Student: The target is the glycine cleavage system H protein from Phocaeicola vulgatus.

Target sequence: MEFPSNVKYTKEHEWIRVEGDIAYVGITDYAQEQLGDIVFVDITTEGETLEKDEVFGTIEVVKTISDLFLPVSGEVLEQNEALADNPELVNQDPYGKGWLIKIKPNDSNDVNDLLDAEGYKALVNE

Starting binder: SLEREVKRIIRNARDIHRAIFSALVALGFDDPEIARLIEEARRIHIAEYYALDGVLREVRRLAAQ

Co-folded model of the target and the binder:
């Protein structure tokens, strides 16, 4: 189970990686393992500015639809179009090619209030 | 605006799919007929999603002229 140190984590099992003025958001390796095979990622918020913890989309697996919560406030710039044909990328490479959205955070420093890899690892091992 | 109306329709489509999905799962996910209906509903929703996304992109393109 991977817990990269170059991202921050939420209690809702999202990760965020800040790259300059933008950030990538996805679900963790733990979350994709718990959910199973992802069949559709439904992002309805492209072009919108959302608050922290607001639902930015859903993930559908075979028998469950789960909400996706925004880690920090910001503008949803684009969704990962590769997931249209290959939603399994979320299972195969959750921290890389399986990213869900690219956002412009209102304040990139807001990620400092999120869990680091050690804190998130402790959360999921409880 | 037209963009706002299309976004409202997109959100409504998502909510309808979730309602249909939840109802079918509650009827019996392990029933092969229900499982087939879930797959059909998903296929329809995915097609609708991309059609509406195309409409939204065109509406945005026209507003930027």
């Amino acid at each position: 189970m991977e817990f990269p140190s170059n991202v921050k984590y939420t209690k809702e099992h999202e990760w965020i990686r800040v790259e300059g003025d933008i950030a990538y958001v996805g679900i963790t390796d733990y979350a994709q393992e718990q959910l199973g095979d992802i069949v559709f990622v439904d992002i309805t918020t492209e072009g919108e500015t959302l608050e922290k913890d607001e639902v930015f989309g859903t993930i559908e697996v075979v028998k469950t639809i789960s909400d996706l919560f925004l880690p920090v406030s910001g503008e949803v710039l684009e969704q990962n179009e590769a997931l249209a044909d290959n939603p399994e990328l979320v299972n195969q490479d959750p921290y890389g090619k399986g990213w869900l959205i690219k956002i412009k955070p209102n304040d990139s420093n807001d990620v400092n209030d999120l869990l680091d890899a050690e804190g998130y690892k402790a959360l999921v091992n409880e | 605006s037209l963009e706002r109306e299309v976004k409202r329709i997109i959100r409504n489509a998502r909510d309808i799919h979730r309602a249909i999905f939840s109802a079918l799962v509650a009827l019996g996910f392990d029933d092969p007929e229900i499982a087939r209906l879930i797959e059909e509903a998903r296929r329809i929703h995915i097609a609708e999603y991309y059609a509406l996304d195309g409409v939204l992109r065109e509406v945005r393109r026209l507003a930027a002229q």

Tutor: The structures and binding effects, however plausible, are computed rather than measured.

Student: What does R42V do in the binder's second helix?

Tutor: It is predicted to weaken binding. R42 lies against target V39, forms a salt bridge with E60 and hydrogen-bonds to the backbone of V61 and V62. The variant cannot be placed reliably, but valine presumably lacks the reach and polar groups for that job.

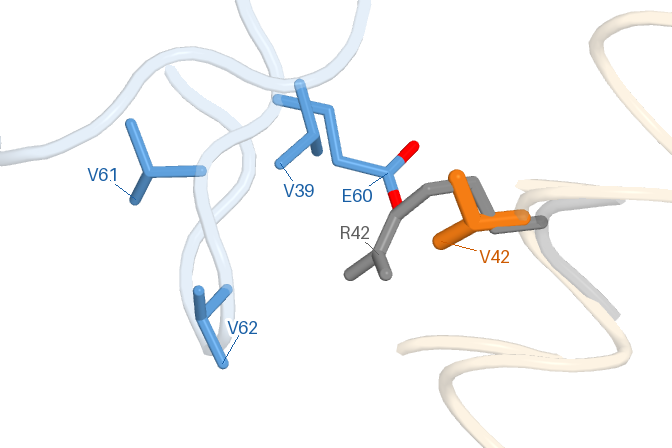
R42V overlaid on the parent's pose near target V39, E60, V61 and V62, with the old side chain gray, the new orange and target residues blue. The close-ups each come from a single predicted structure, whose polar contacts are dashed; the text counts only contacts that most of the models share.

Student: And R14K, in the first helix?

Tutor: Predicted binding is about the same, so the parent stays. Arginine hydrogen-bonds to target T44, whereas lysine touches T58 and pairs with D42, apparently an even trade.

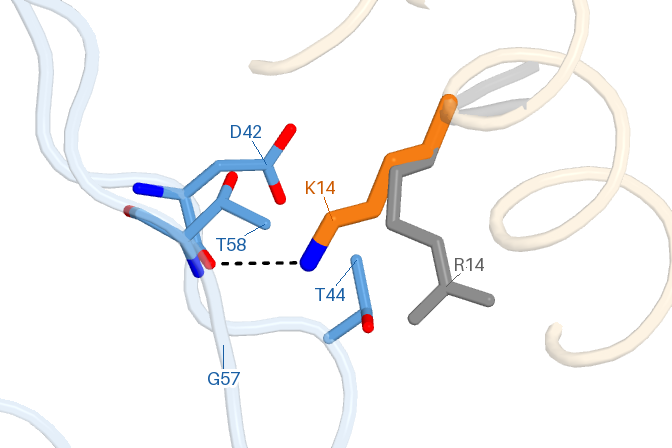
R14K beside target D42, T44 and T58.

Student: What about I38F, in the second helix?

Tutor: This variant is predicted to bind more weakly. I38 only grazes target V62, and the variant has no dependable pose. The ring may be too bulky, though the contacts do not settle it.

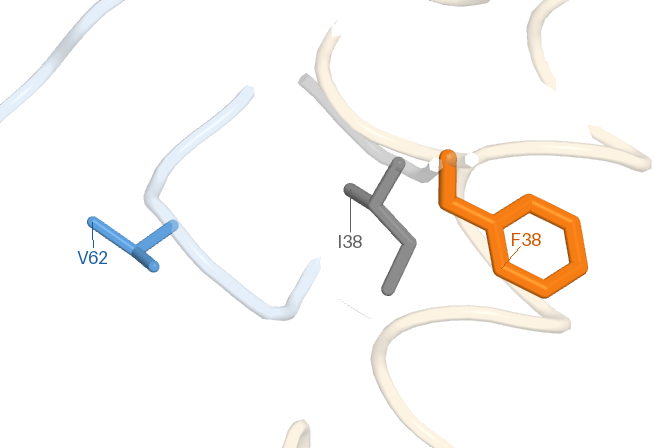
I38F overlaid on the parent's pose near target V62.

Student: How does D53R fare, further along that helix?

Tutor: It is predicted to strengthen binding. Aspartate sits near the similarly charged target E46, while arginine forms salt bridges with E46 and E81 and rests against Q79. Turning repulsion into attraction probably explains the gain, and this variant becomes the parent.

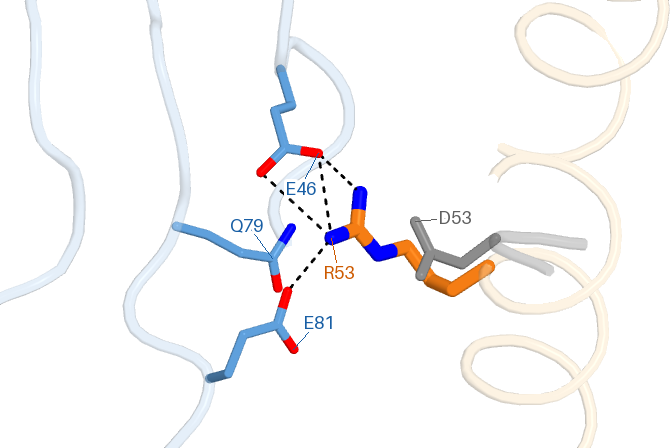
D53R among target E46, Q79 and E81.

Student: What happens with R42Y+Y49S?

Tutor: The pair is predicted to weaken binding greatly, and leaves the pose uncertain. In the parent's second helix, Y49 covers target F40 and D42 and hydrogen-bonds to Q79 and the I43 backbone. Serine is probably too short for that, and Y42 has no charge to offer target E60, but their shares of the loss cannot be separated.

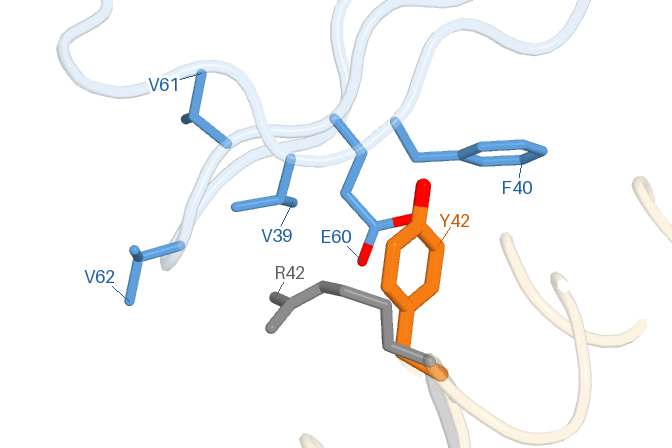
R42Y overlaid on the parent's pose near target V39, F40, E60, V61 and V62.

Student: And Y49M alone?

Tutor: It is predicted to bind more weakly. Methionine still meets target F40 and D42, but the hydrogen bonds to I43 and Q79 vanish and the binder shifts. That suggests the tyrosine hydroxyl helps hold the pose.

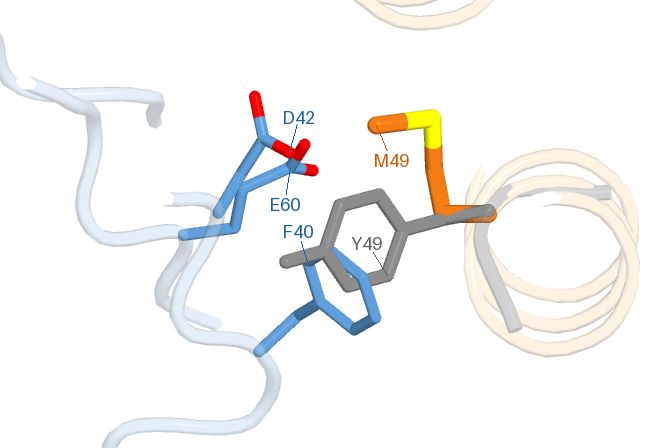
Y49M near target F40, D42 and E60, with the parent overlaid on the new pose.

Student: What about I10N+Y50V, one in each helix?

Tutor: Much weaker binding is predicted, with no reliable placement. Binder I10 only brushes target T44, while Y50 lies against F40 and A84. Losing that ring could matter, as could asparagine's poor fit to helices, but neither is isolated here.

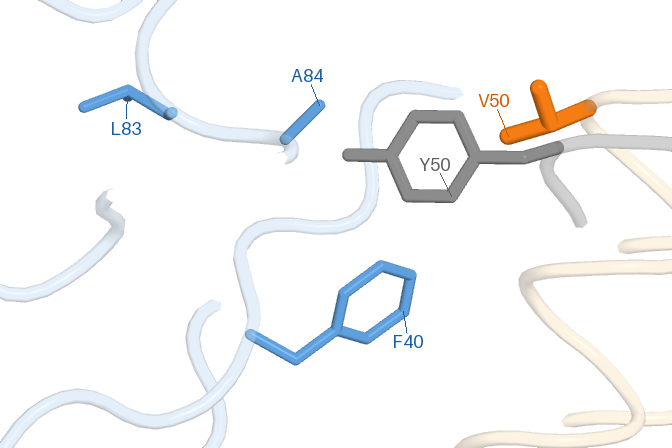
Y50V overlaid on the parent's pose near target F40, L83 and A84.

Student: What does F29P+R57K do?

Tutor: This variant is predicted to bind more tightly and becomes the parent. In the binder's loop, proline keeps phenylalanine's contact with target K63 but gives up V62, and neighboring binder D30 gains a salt bridge to K63. In the second helix, K57 pairs with target E81, where the parent's R57 has no stable partner. Either substitution, or both, could be responsible.

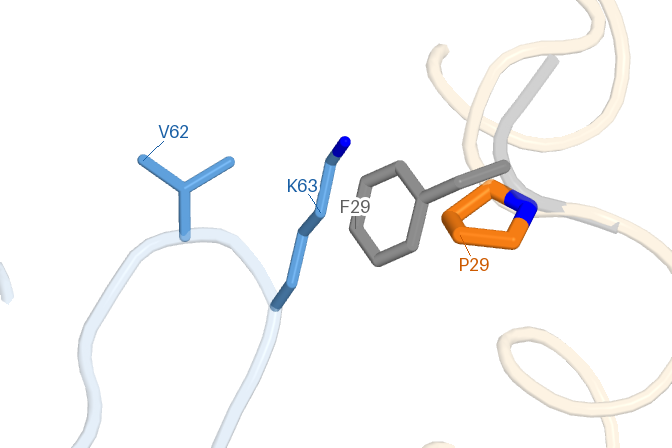
F29P beside target V62 and K63.

Student: And I10M, in the first helix?

Tutor: It is predicted to strengthen binding and is carried forward. I10 rests on target T44 in this parent, and methionine hardly reaches it. However, binder R11 replaces R14 against T44, and binder K7 engages target E48 and the E46 backbone, so the benefit may be indirect.

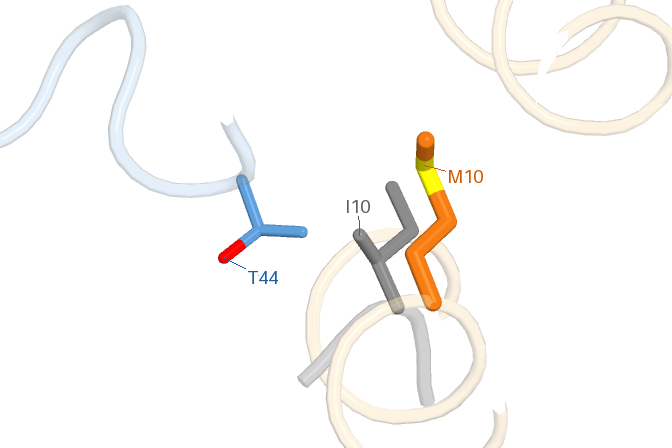
I10M beside target T44.

Student: How about F21Y, in the same helix?

Tutor: It is predicted to weaken binding sharply. Both rings sit against target E60, K63, T64 and I65, and tyrosine adds hydrogen bonds to the backbone from V61 to T64. Yet binder P29 and R42 lose their packing on target K63 and V62, respectively. Perhaps the hydroxyl crowds the site or is costly to remove from water; the contacts alone do not explain so large a loss.

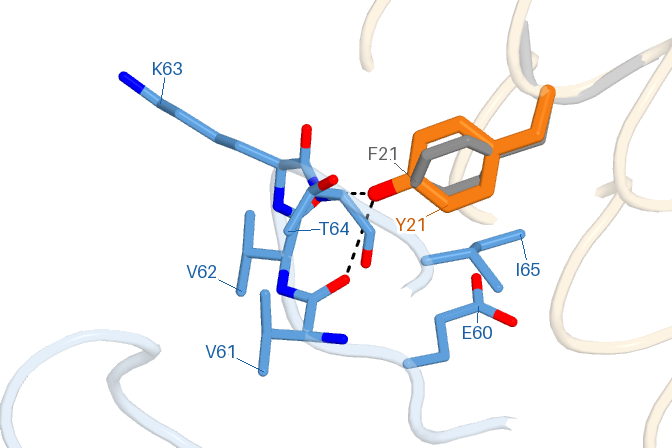
F21Y beside target E60 through I65.

Student: What comes of K7Y+I46Q?

Tutor: The variant is predicted to bind more weakly. Y7 contacts target T44 and E46 but forfeits lysine's salt bridge with E48, and binder R60 loses its hydrogen bond to the E46 backbone. In the second helix, Q46 stays against target F40 and adds a hydrogen bond to the V39 backbone. The lost charge or the more polar neighbor for F40 might be the cause.

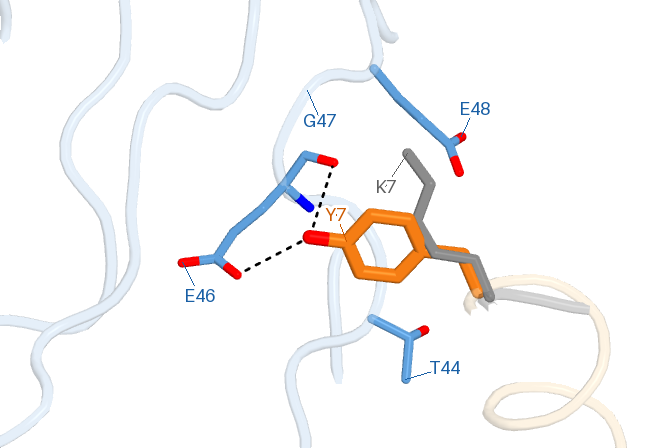
K7Y near target T44, E46, G47 and E48.

Student: And R18Y, in the first helix?

Tutor: That substitution is predicted to weaken binding. Tyrosine still touches target I65, but arginine's hydrogen bond to that backbone and its salt bridge with D67 are gone. Packing alone seems a poor replacement.

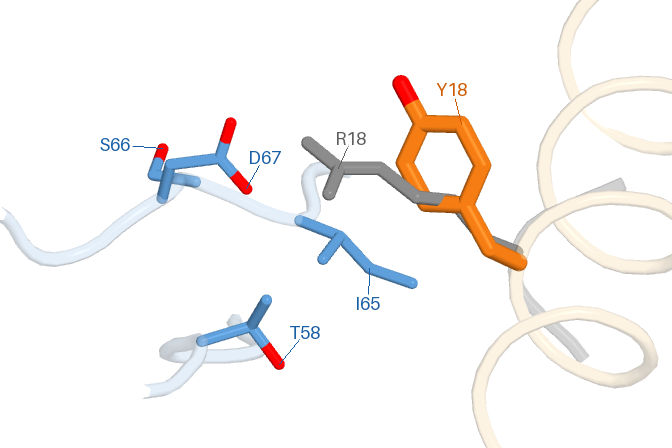
R18Y near target T58, I65, S66 and D67.

Student: What about R14P?

Tutor: It is predicted to bind far more weakly. R14 now lies against target D42, which proline scarcely reaches, and binder K7 and R18 lose their hydrogen bonds to the target backbone. Since lysine is tolerated here in the starting binder, the likely problem is proline distorting the helix.

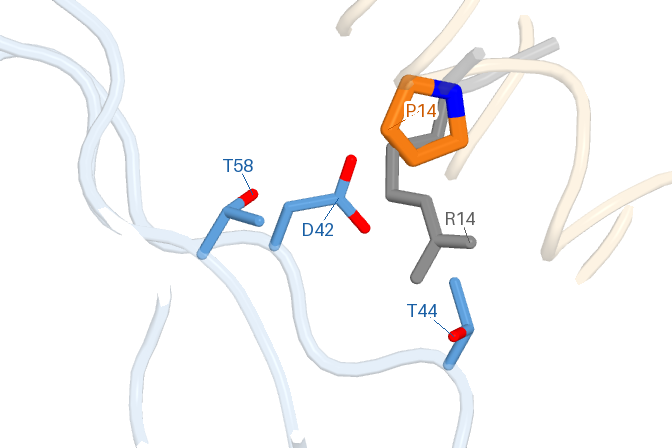
R14P near target D42, T44 and T58.

Student: How does R42K+R60Y fare, both in the second helix?

Tutor: Together they are predicted to weaken binding greatly. K42 keeps the backbone hydrogen bonds to target V61 and V62 but loses the V39 contact and the E60 salt bridge. Y60 only skims target E46, where arginine makes a salt bridge and a backbone hydrogen bond. Either lost charge pair could contribute.

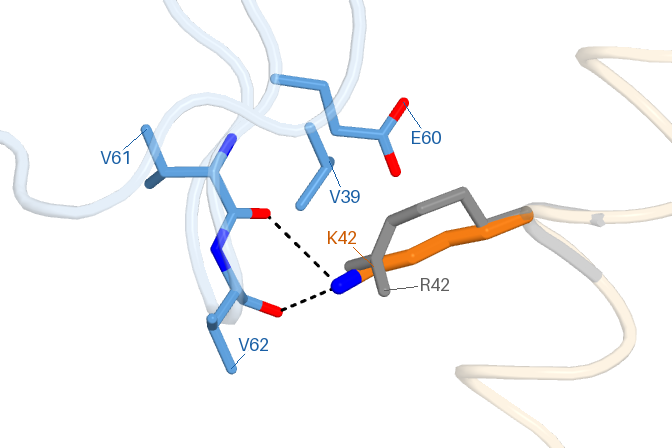
R42K beside target V39, E60, V61 and V62.

Student: And Y49D?

Tutor: This variant is predicted to bind much more weakly. Aspartate touches target F40, but loses the hydrogen bonds to I43 and Q79 and brings a negative charge close to D42. That repulsion may be why the loss is larger than with methionine.

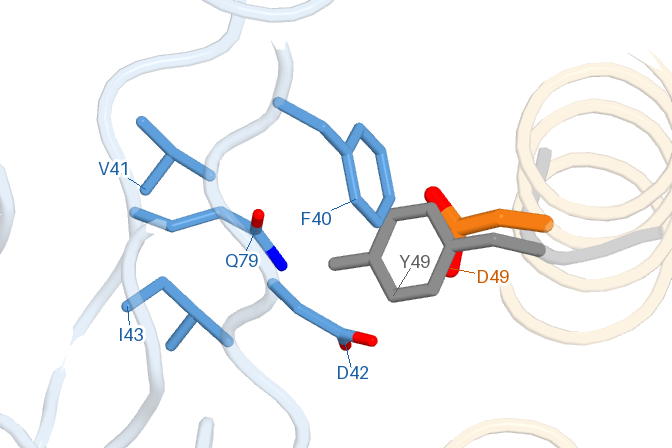
Y49D near target F40, D42, I43 and Q79.

Student: What does H17Y+E58I do?

Tutor: It is predicted to weaken binding. In the first helix, Y17 keeps histidine's hydrogen bond to target E60 and also touches I65, while binder R18 loses its bond to the I65 backbone and F21 leaves E60. The larger ring may displace its neighbors. Position 58, in the second helix, has no lasting target contact either way, though an effect cannot be excluded.

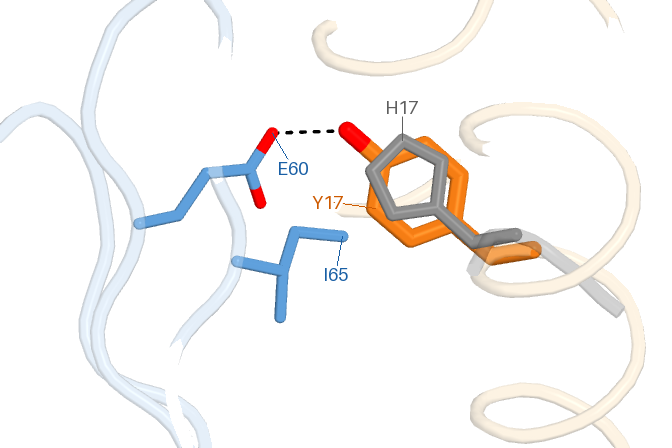
H17Y beside target E60 and I65.

Student: Which design is best overall?

Tutor: The one carrying I10M+F29P+D53R+R57K, which is predicted to bind far more tightly than the start.

Its sequence: SLEREVKRIMRNARDIHRAIFSALVALGPDDPEIARLIEEARRIHIAEYYALRGVLKEVRRLAAQ

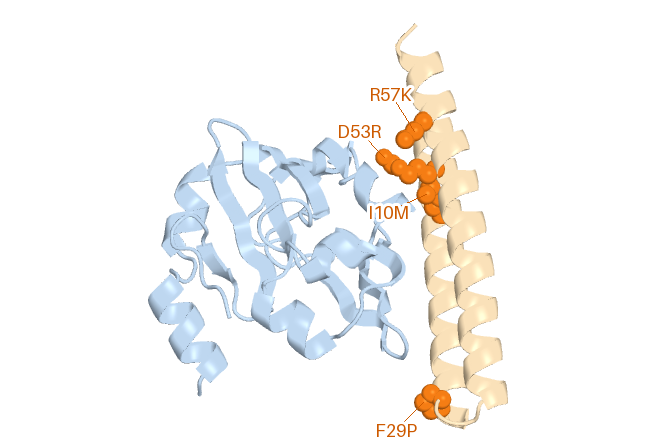
The final complex, with the target pale blue, the binder pale orange and the side chains changed by I10M+F29P+D53R+R57K as orange spheres.

Student: So what does this target want from a binder?

Tutor: The predictions favor positive side chains facing its acidic surface: binder K7 and R11 at target E48, R18 at D67, R42 at E60, and R53, K57 and R60 around E46 and E81. Target K63 takes the reverse pairing, with binder D30 beside P29.

For packing, they favor binder H45, I46, Y49 and Y50 around target F40, with Y49 also hydrogen-bonding to I43 and Q79. Binder H17 and F21 suit the patch around target E60, and methionine is preferred to isoleucine at binder position 10.

They disfavor acidic side chains at binder positions 49 and 53, proline within the first helix, phenylalanine at 38, a hydroxyl on the ring at 21, and replacing R18, R42 or Y49. Extra hydrogen bonds alone do not guarantee tighter predicted binding.